Interviewer: A tryptophan sits among acidic residues on one helix of our target, a Cof subfamily hydrolase of the haloacid dehalogenase superfamily from Eubacteriales. The binder is a nanobody, numbered sequentially along its chain.

Target: MSVKLMALDVDGTLTDEEGKISPENANAVRAAAAGGVQVVLATGRPLQGVEAICSELGITGPLILVNGSLIVSGGEVWAETCLSAKDLQTVYRQGAAVGNISVMAFQPDIIRLWIPEDMDKQWISDVMDSFQLFKRAEVPTFQDLPLEQVNKVMLVGSEQSISRVFQTWPEEISHLATGRSYPYVGEINPPEANKGAALAYVCERLGLRAEEVLAMGDGETDLPMLEFAGSSVFIPRGCKVPEMPGRFAVVPKEECDRGVAWGAGRYLSIL

Starting nanobody: DVQLVESGGGLVQPGGSLRLSCAASESISSKYPMAWYRQGPGEQRELVAVIFSRGSTYYADSVKGRFTISRDNAKNMVYLLMSNLRPEDTAVYYCNRENHGPWGQGTQVTVSS

Modelled complex:
């Protein structure tokens, strides 16, 4: 069965930890596209976080964004999973009530940001810039944060404040997916968002089967899409490699910076 | 690839001070947040401090007020000044870009009387 779609995680897969794309990976992506393979990024980043990569590599197909909460193609939202207005109100109140927490609501095109008056705005700006989240607009109060088209909420604050948010998490929002990417960053996502479900949706819309899909990733958040795809490549960046099916191809450690090229060479007949 | 070399660890008495150093490539230390992590015996690696590209800092609650992270962009160096050291600060200290592997060997800090 020939591969017709290549789904790629971004950070640590397409790029190294500095955000640099190796010439080998770039060439593999371009060659796959030239050979008629649909290239789909599947990332935790929002749209603004991948626009430069897409321009550099000529990626024009569907994008799986925000860990599957947002799927866009050609300027059109194909699907989104939003936090409900009721859940958002509770999340925003929780952040405000704990104190010393800035709240960011991720909409498809922009991040809406509330910063309490007693927090260092320069620090919040530095944190957001370190994630390359430049398209954002501050709102005056947490009540001005949006209640529609919000795919993710990010909290930034002291380690103690973030811990307290989750230690006192209200039961009425216990169904939301929560995570802590850094001690000073909390993330709240819809419970149904994941890269595997999003990839299945993209494939259904394009009329493709899982056996026609090559997926590549380097982390636990990628496992659902690697499990969905008929051909799967894992890129072992860290010291700990998760348990995974034996059918996954594992990139040799010395090839990880060009792991996409390695995987494409293994599974794409046109390369 | 980023190359990060930690140094400056040693044996120190409680209440003492040490300055850790991290030599990093020019392209990473001036562009990206740099961090110090530590791992005590039988413990998980934990974030200690971060310095962002424009100079803002973050500190874990356990070290706030005692540790100072800084950088010297001309020398492509990142530092951790540790003051008023306590036995619980005993750990291997690692410099990295916010938990991006692979990890180096680190530098051992031992706080003991």
């Amino acid at each position: 069965m020939s591969v017709k779609l290549m789904a790629l995680d971004v950070d640590g897969t397409l790029t190294d930890e500095e955000g640099k794309i190796s010439p080998e990976n770039a060439n593999a992506v371009r060659a796959a596209a030239a050979g008629g393979v649909q290239v789909v990024l599947a990332t935790g980043r929002p749209l603004q976080g991948v626009e430069a990569i897409c321009s550099e590599l000529g990626i024009t197909g569907p994008l799986i964004l925000v860990n599957g909460s947002l799927i866009v193609s050609g300027g059109e939202v194909w699907a989104e999973t939003c936090l409900s207005a009721k859940d958002l109100q509770t999340v925003y109140r929780q952040g405000a009530a704990v104190g010393n927490i800035s709240v960011m609501a991720f909409q498809p095109d922009i991040i809406r940001l509330w910063i309490p008056e007693d927090m260092d705005k320069q620090w919040i700006s530095d944190v957001m810039d370190s994630f390359q989240l430049f398209k954002r607009a501050e709102v005056p109060t947490f009540q001005d944060l949006p209640l529609e088209q919000v795919n993710k909420v990010m909290l930034v604050g002291s380690e103690q404040s973030i811990s307290r948010v989750f230690q006192t998490w209200p039961e009425e929002i216990s169904h939301l997916a929560t995570g802590r990417s850094y001690p000073y960053v909390g993330e709240i996502n819809p419970p149904e968002a994941n890269k595997g479900a999003a990839l299945a949706y993209v494939c259904e819309r394009l009329g493709l089967r899982a056996e026609e899909v090559l997926a590549m990733g380097d982390g636990e958040t990628d496992l659902p899409m690697l499990e969905f795809a008929g051909s799967s490549v894992f890129i072992p960046r860290g010291c700990k490699v998760p348990e995974m099916p034996g059918r996954f191809a594992v990139v040799p450690k010395e090839e990880c910076d060009r792991g996409v090229a390695w995987g494409a060479g293994r599974y794409l007949s046109i390369l | 690839d980023v190359q990060l070399v930690e140094s400056g660890g040693g044996l120190v008495q409680p209440g003492g001070s040490l300055r850790l150093s991290c030599a990093a490539s020019e392209s990473i230390s001036s562009k990206y947040p740099m961090a110090w992590y530590r791992q005590g015996p039988g413990e998980q690696r934990e974030l200690v401090a971060v310095i962002f590209s424009r100079g803002s800092t973050y500190y874990a609650d356990s070290v706030k007020g005692r540790f100072t992270i800084s950088r010297d962009n001309a020398k492509n160096m990142v530092y951790l000044l540790m003051s008023n050291l306590r036995p619980e600060d005993t750990a291997v200290y690692y410099c990295n870009r916010e938990n991006h592997g692979p990890w180096g060997q680190g530098t051992q800090v031992t706080v003991s009387s």

Designer: Every structure and outcome here is computed, and none has been measured.

Interviewer: The first step is F52Y, in CDR2. Is it favourable for binding?

Designer: It is predicted to be strongly unfavourable. The binder's Phe52 nestles against the target's Trp123, Asp126, Val127, Ser130 and Tyr184, while the tyrosine variant has no reliable placement. The pocket seems closely fitted to an unadorned ring.

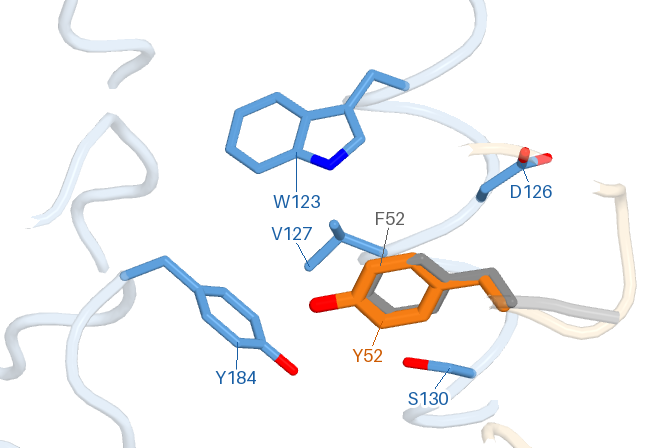
F52Y overlaid on the earlier pose near Trp123, Val127 and Tyr184, with the old side chain gray, the new one orange and target residues blue. Each close-up shows one of several predicted models, with close polar atoms joined by dashes; the text follows the consensus of the predictions, so the two can differ.

Interviewer: Would S56D, also in CDR2, give a stronger or weaker binder?

Designer: Much weaker, by prediction. The binder's Ser56 touches the target's Trp123 and hydrogen-bonds to Asp126 through both backbone and side chain. With aspartate, the binding mode becomes uncertain. Losing the hydroxyl may matter, as may putting one carboxylate beside another.

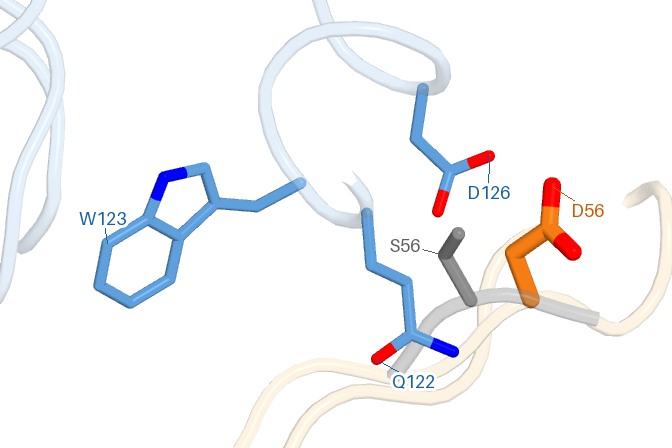
S56D beside the target's Gln122, Trp123 and Asp126.

Interviewer: How does S56A affect the bound state?

Designer: The modelled bound state is greatly destabilised, with no dependable geometry. Alanine is small and neutral, so repulsion cannot be the whole story here. I infer that serine's hydroxyl bond to the target's Asp126 matters.

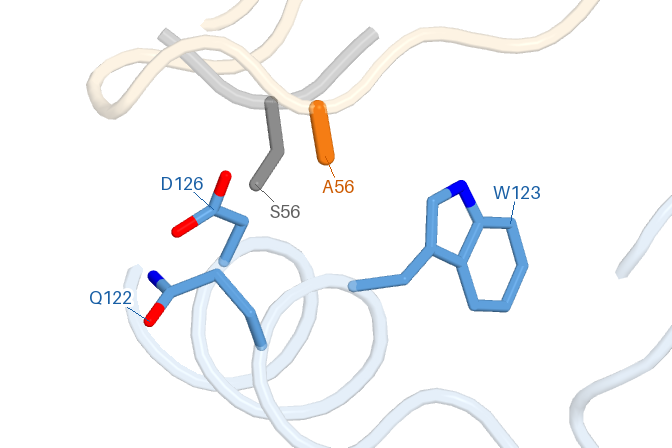
S56A with the target's Gln122, Trp123 and Asp126.

Interviewer: What's the verdict on Y58F in CDR2 with E98L in CDR3?

Designer: Favourable: predicted binding improves, and this becomes the best design so far. Tyr58 rests against the target's Tyr184, while Phe58 also reaches Glu159 and Pro183. Leu98 keeps the old glutamate's contact with the target's Tyr182 but gives up its hydrogen bond to Tyr184. In the binder's framework, Asp61 settles against Glu159 and Leu47 loses touch with Tyr184. Less polar side chains plausibly suit this patch of rings, though neither substitution can take the credit alone.

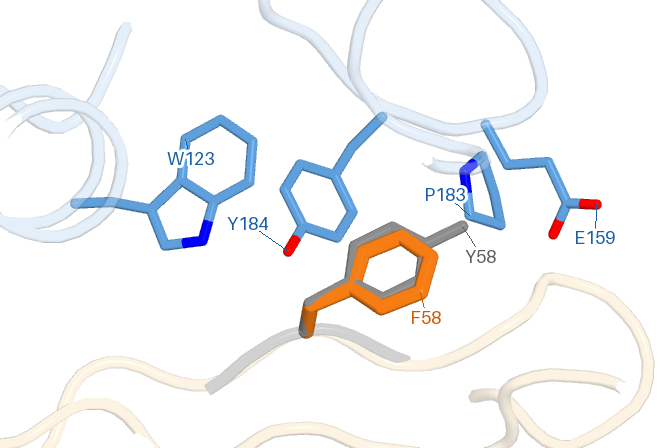
Y58F near the target's Trp123, Glu159, Pro183 and Tyr184.

Interviewer: Starting from that, would F52I with F58Y leave the nanobody worse at gripping the target, or better?

Designer: Far worse, the prediction says. Both binder phenylalanines lie against the target's Tyr184, and without them the complex cannot be placed reliably. Isoleucine removes a flat ring and tyrosine restores a hydroxyl, but this step cannot separate their effects.

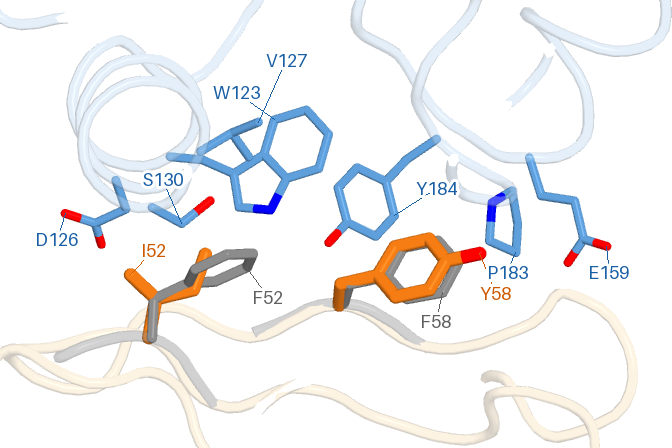
F52I and F58Y overlaid on the earlier pose, with the target's Val127, Pro183 and Tyr184.

Interviewer: Are L98Y and G101N, both in CDR3, favourable or unfavourable?

Designer: Unfavourable in the prediction. Tyr98 keeps leucine's contact with the target's Tyr182 and adds hydrogen bonds to Ser130 and Tyr184. Gly101 only grazes the target's Glu17, whereas Asn101 hydrogen-bonds to it and to the backbone of Arg237. However, the binder's Asn99 no longer rests against Tyr182. The new bonds may not repay the cost of taking polar groups out of water.

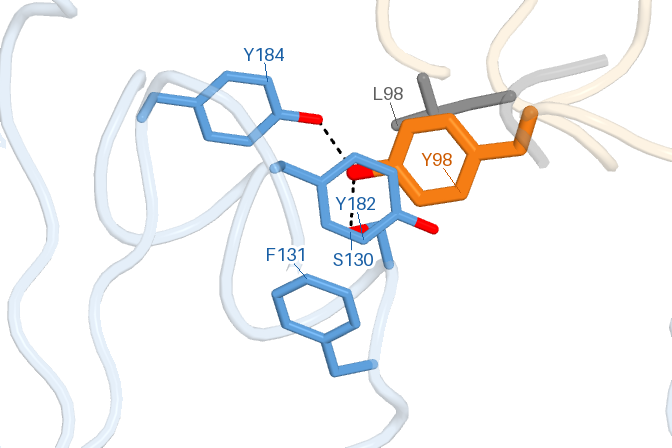
L98Y among the target's Ser130, Phe131, Tyr182 and Tyr184.

Interviewer: Does G101I alone give a stronger or weaker binder?

Designer: It is expected to be weaker than the best design so far. Isoleucine merely brushes the target's Glu17, as glycine does, so the contacts don't explain it. Perhaps the loop needs glycine's backbone freedom.

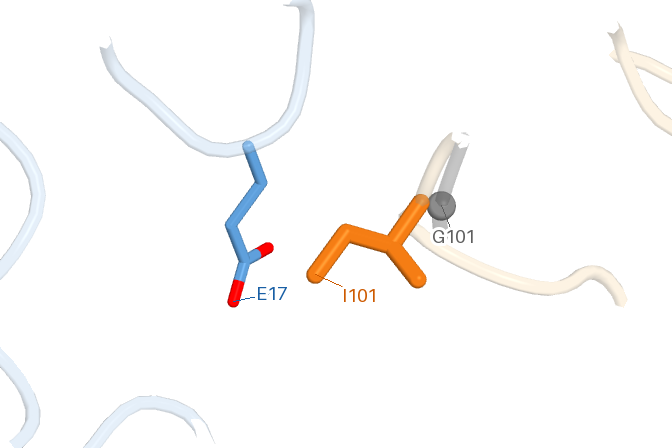
G101I next to the target's Glu17.

Interviewer: What do F52K and G101L do to the bound state?

Designer: They severely destabilise it in the model, leaving no trustworthy arrangement. Lysine puts a flexible, charged chain where the ring meets the target's Val127 and Tyr184, and leucine adds bulk where glycine skims Glu17. Either could contribute.

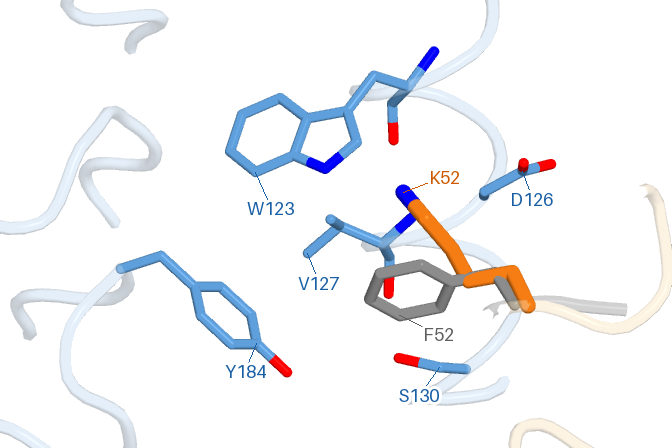
F52K overlaid on the earlier pose, near the target's Asp126, Val127 and Tyr184.

Interviewer: And the verdict on S56G with L98R?

Designer: Unfavourable, with much weaker predicted binding and an unresolved position on the target. Glycine lacks the hydroxyl that bonds to the target's Asp126, while arginine brings charge to leucine's nonpolar contact with Tyr182. The blame cannot be divided between them.

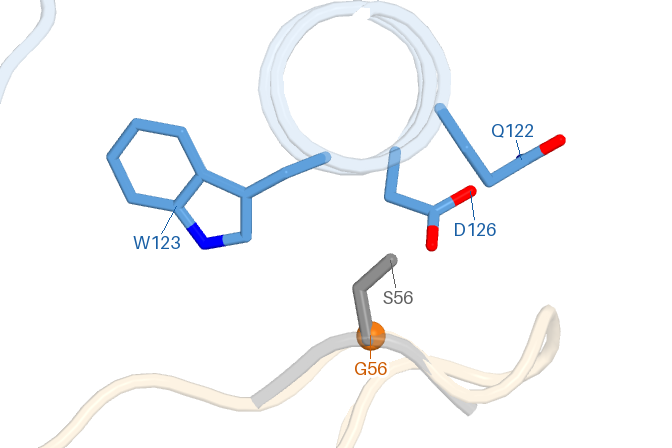
S56G overlaid on the earlier pose, by the target's Gln122, Trp123 and Asp126.

Interviewer: With N99K, in CDR3, would the nanobody hold the target worse or better?

Designer: Far better, as computed, so it joins Phe58 and Leu98 in the best design so far. Asn99 lies against the target's Tyr182 and hydrogen-bonds to it. Lys99 trades that for a salt bridge with the target's Asp11. Its long, positive side chain also comes near the target's Arg45, but the attraction apparently outweighs that repulsion.

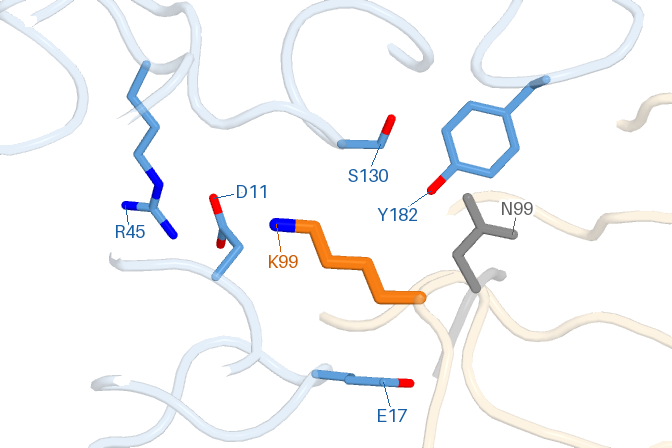
N99K with the target's Asp11, Arg45 and Tyr182.

Interviewer: On that design, is Y32L in CDR1 with S56D favourable?

Designer: The pair is predicted to be highly unfavourable, and no clear binding mode emerges. The binder's Tyr32 has only glancing contact with the target's Glu18. Aspartate again displaces the serine bonded to Asp126, which could account for the result, so we learn little about Leu32.

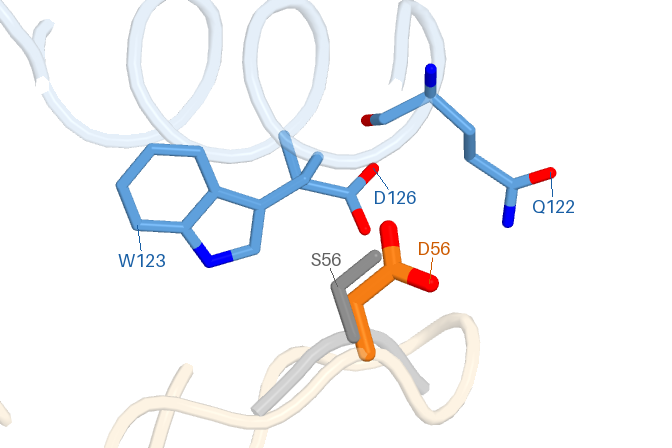
S56D overlaid on the earlier pose, facing the target's Gln122, Trp123 and Asp126.

Interviewer: Stronger or weaker with F52N and S56D?

Designer: Much weaker in the model, which finds no convincing fit. Asparagine offers a short amide in place of the ring against the target's Val127 and Tyr184, and aspartate replaces the hydroxyl at Asp126. Since S56D is damaging by itself, asparagine's share is unknown.

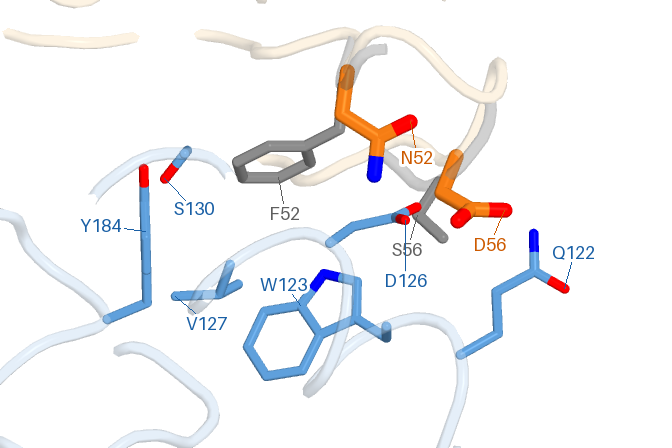
F52N and S56D overlaid on the earlier pose, with the target's Trp123, Asp126, Val127 and Tyr184.

Interviewer: How would you describe the bound state with F52I alone?

Designer: Heavily destabilised, by prediction. Phe52's contacts with the target's Asp126, Val127, Ser130 and Tyr184 give way to an uncertain placement. Isoleucine is hydrophobic too, so the pocket probably needs phenylalanine's size and flat shape.

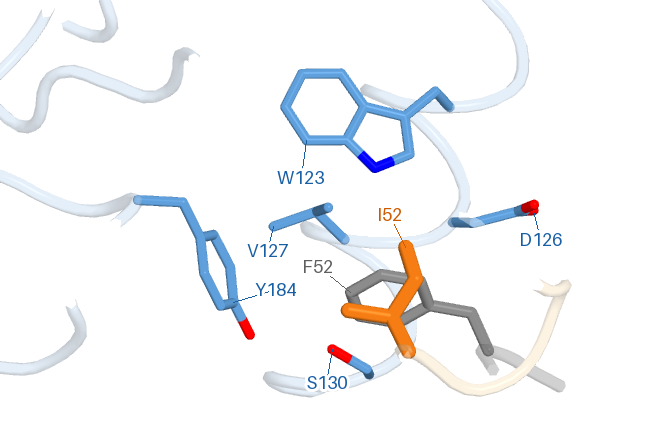
F52I amid the target's Trp123, Asp126, Val127, Ser130 and Tyr184.

Interviewer: What's the verdict on S56H with L98V?

Designer: Unfavourable, with far weaker predicted binding. His56 hydrogen-bonds to the target's Asp120 and Asp126 and touches Gln122 and Trp123, while Val98 still meets Tyr182. The binder's Pro33, Leu47 and Phe52 even gain contacts. But the backbone hydrogen bonds from binder position 56 to Asp126 and from binder Thr57 to Trp123 disappear. The larger histidine may shift CDR2, although valine could contribute to the decline.

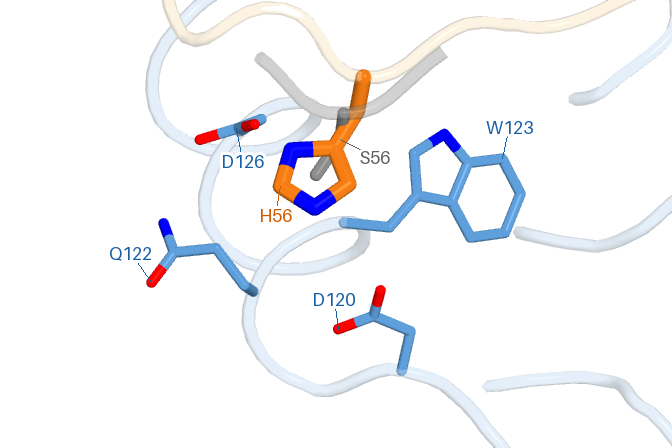
S56H near the target's Asp120, Gln122, Trp123 and Asp126.

Interviewer: Which design comes out best overall?

Designer: The one carrying Y58F, E98L and N99K. It is predicted to bind far better than the start, and its interface is modelled with confidence.

Final nanobody: DVQLVESGGGLVQPGGSLRLSCAASESISSKYPMAWYRQGPGEQRELVAVIFSRGSTFYADSVKGRFTISRDNAKNMVYLLMSNLRPEDTAVYYCNRLKHGPWGQGTQVTVSS

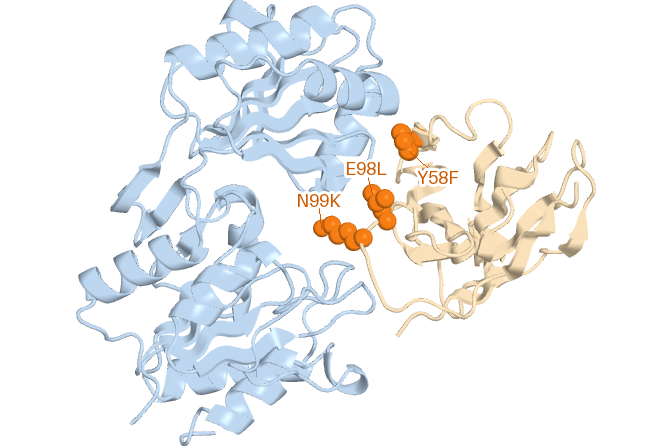
The final complex, with the target pale blue, the binder pale orange and side chains that differ from the start as orange spheres.

Interviewer: So what does this target want from a binder?

Designer: The predictions favour a close fit between CDR2 and the target's Trp123 helix. That means phenylalanine at binder position 52, serine's small hydroxyl at 56, and backbone hydrogen bonds from 56 and 57. The binder's Arg54, never varied, adds salt bridges to Asp126 and Asp129. Nonpolar Phe58 and Leu98 are favoured as a pair against the target's Tyr182, Pro183 and Tyr184, and lysine at 99 supplies a positive charge for Asp11.

They argue against adding a hydroxyl or losing the ring at binder position 52, replacing the serine at 56, especially with an acid, and adding bulk at 101. Extra hydrogen bonds alone do not guarantee better predicted binding.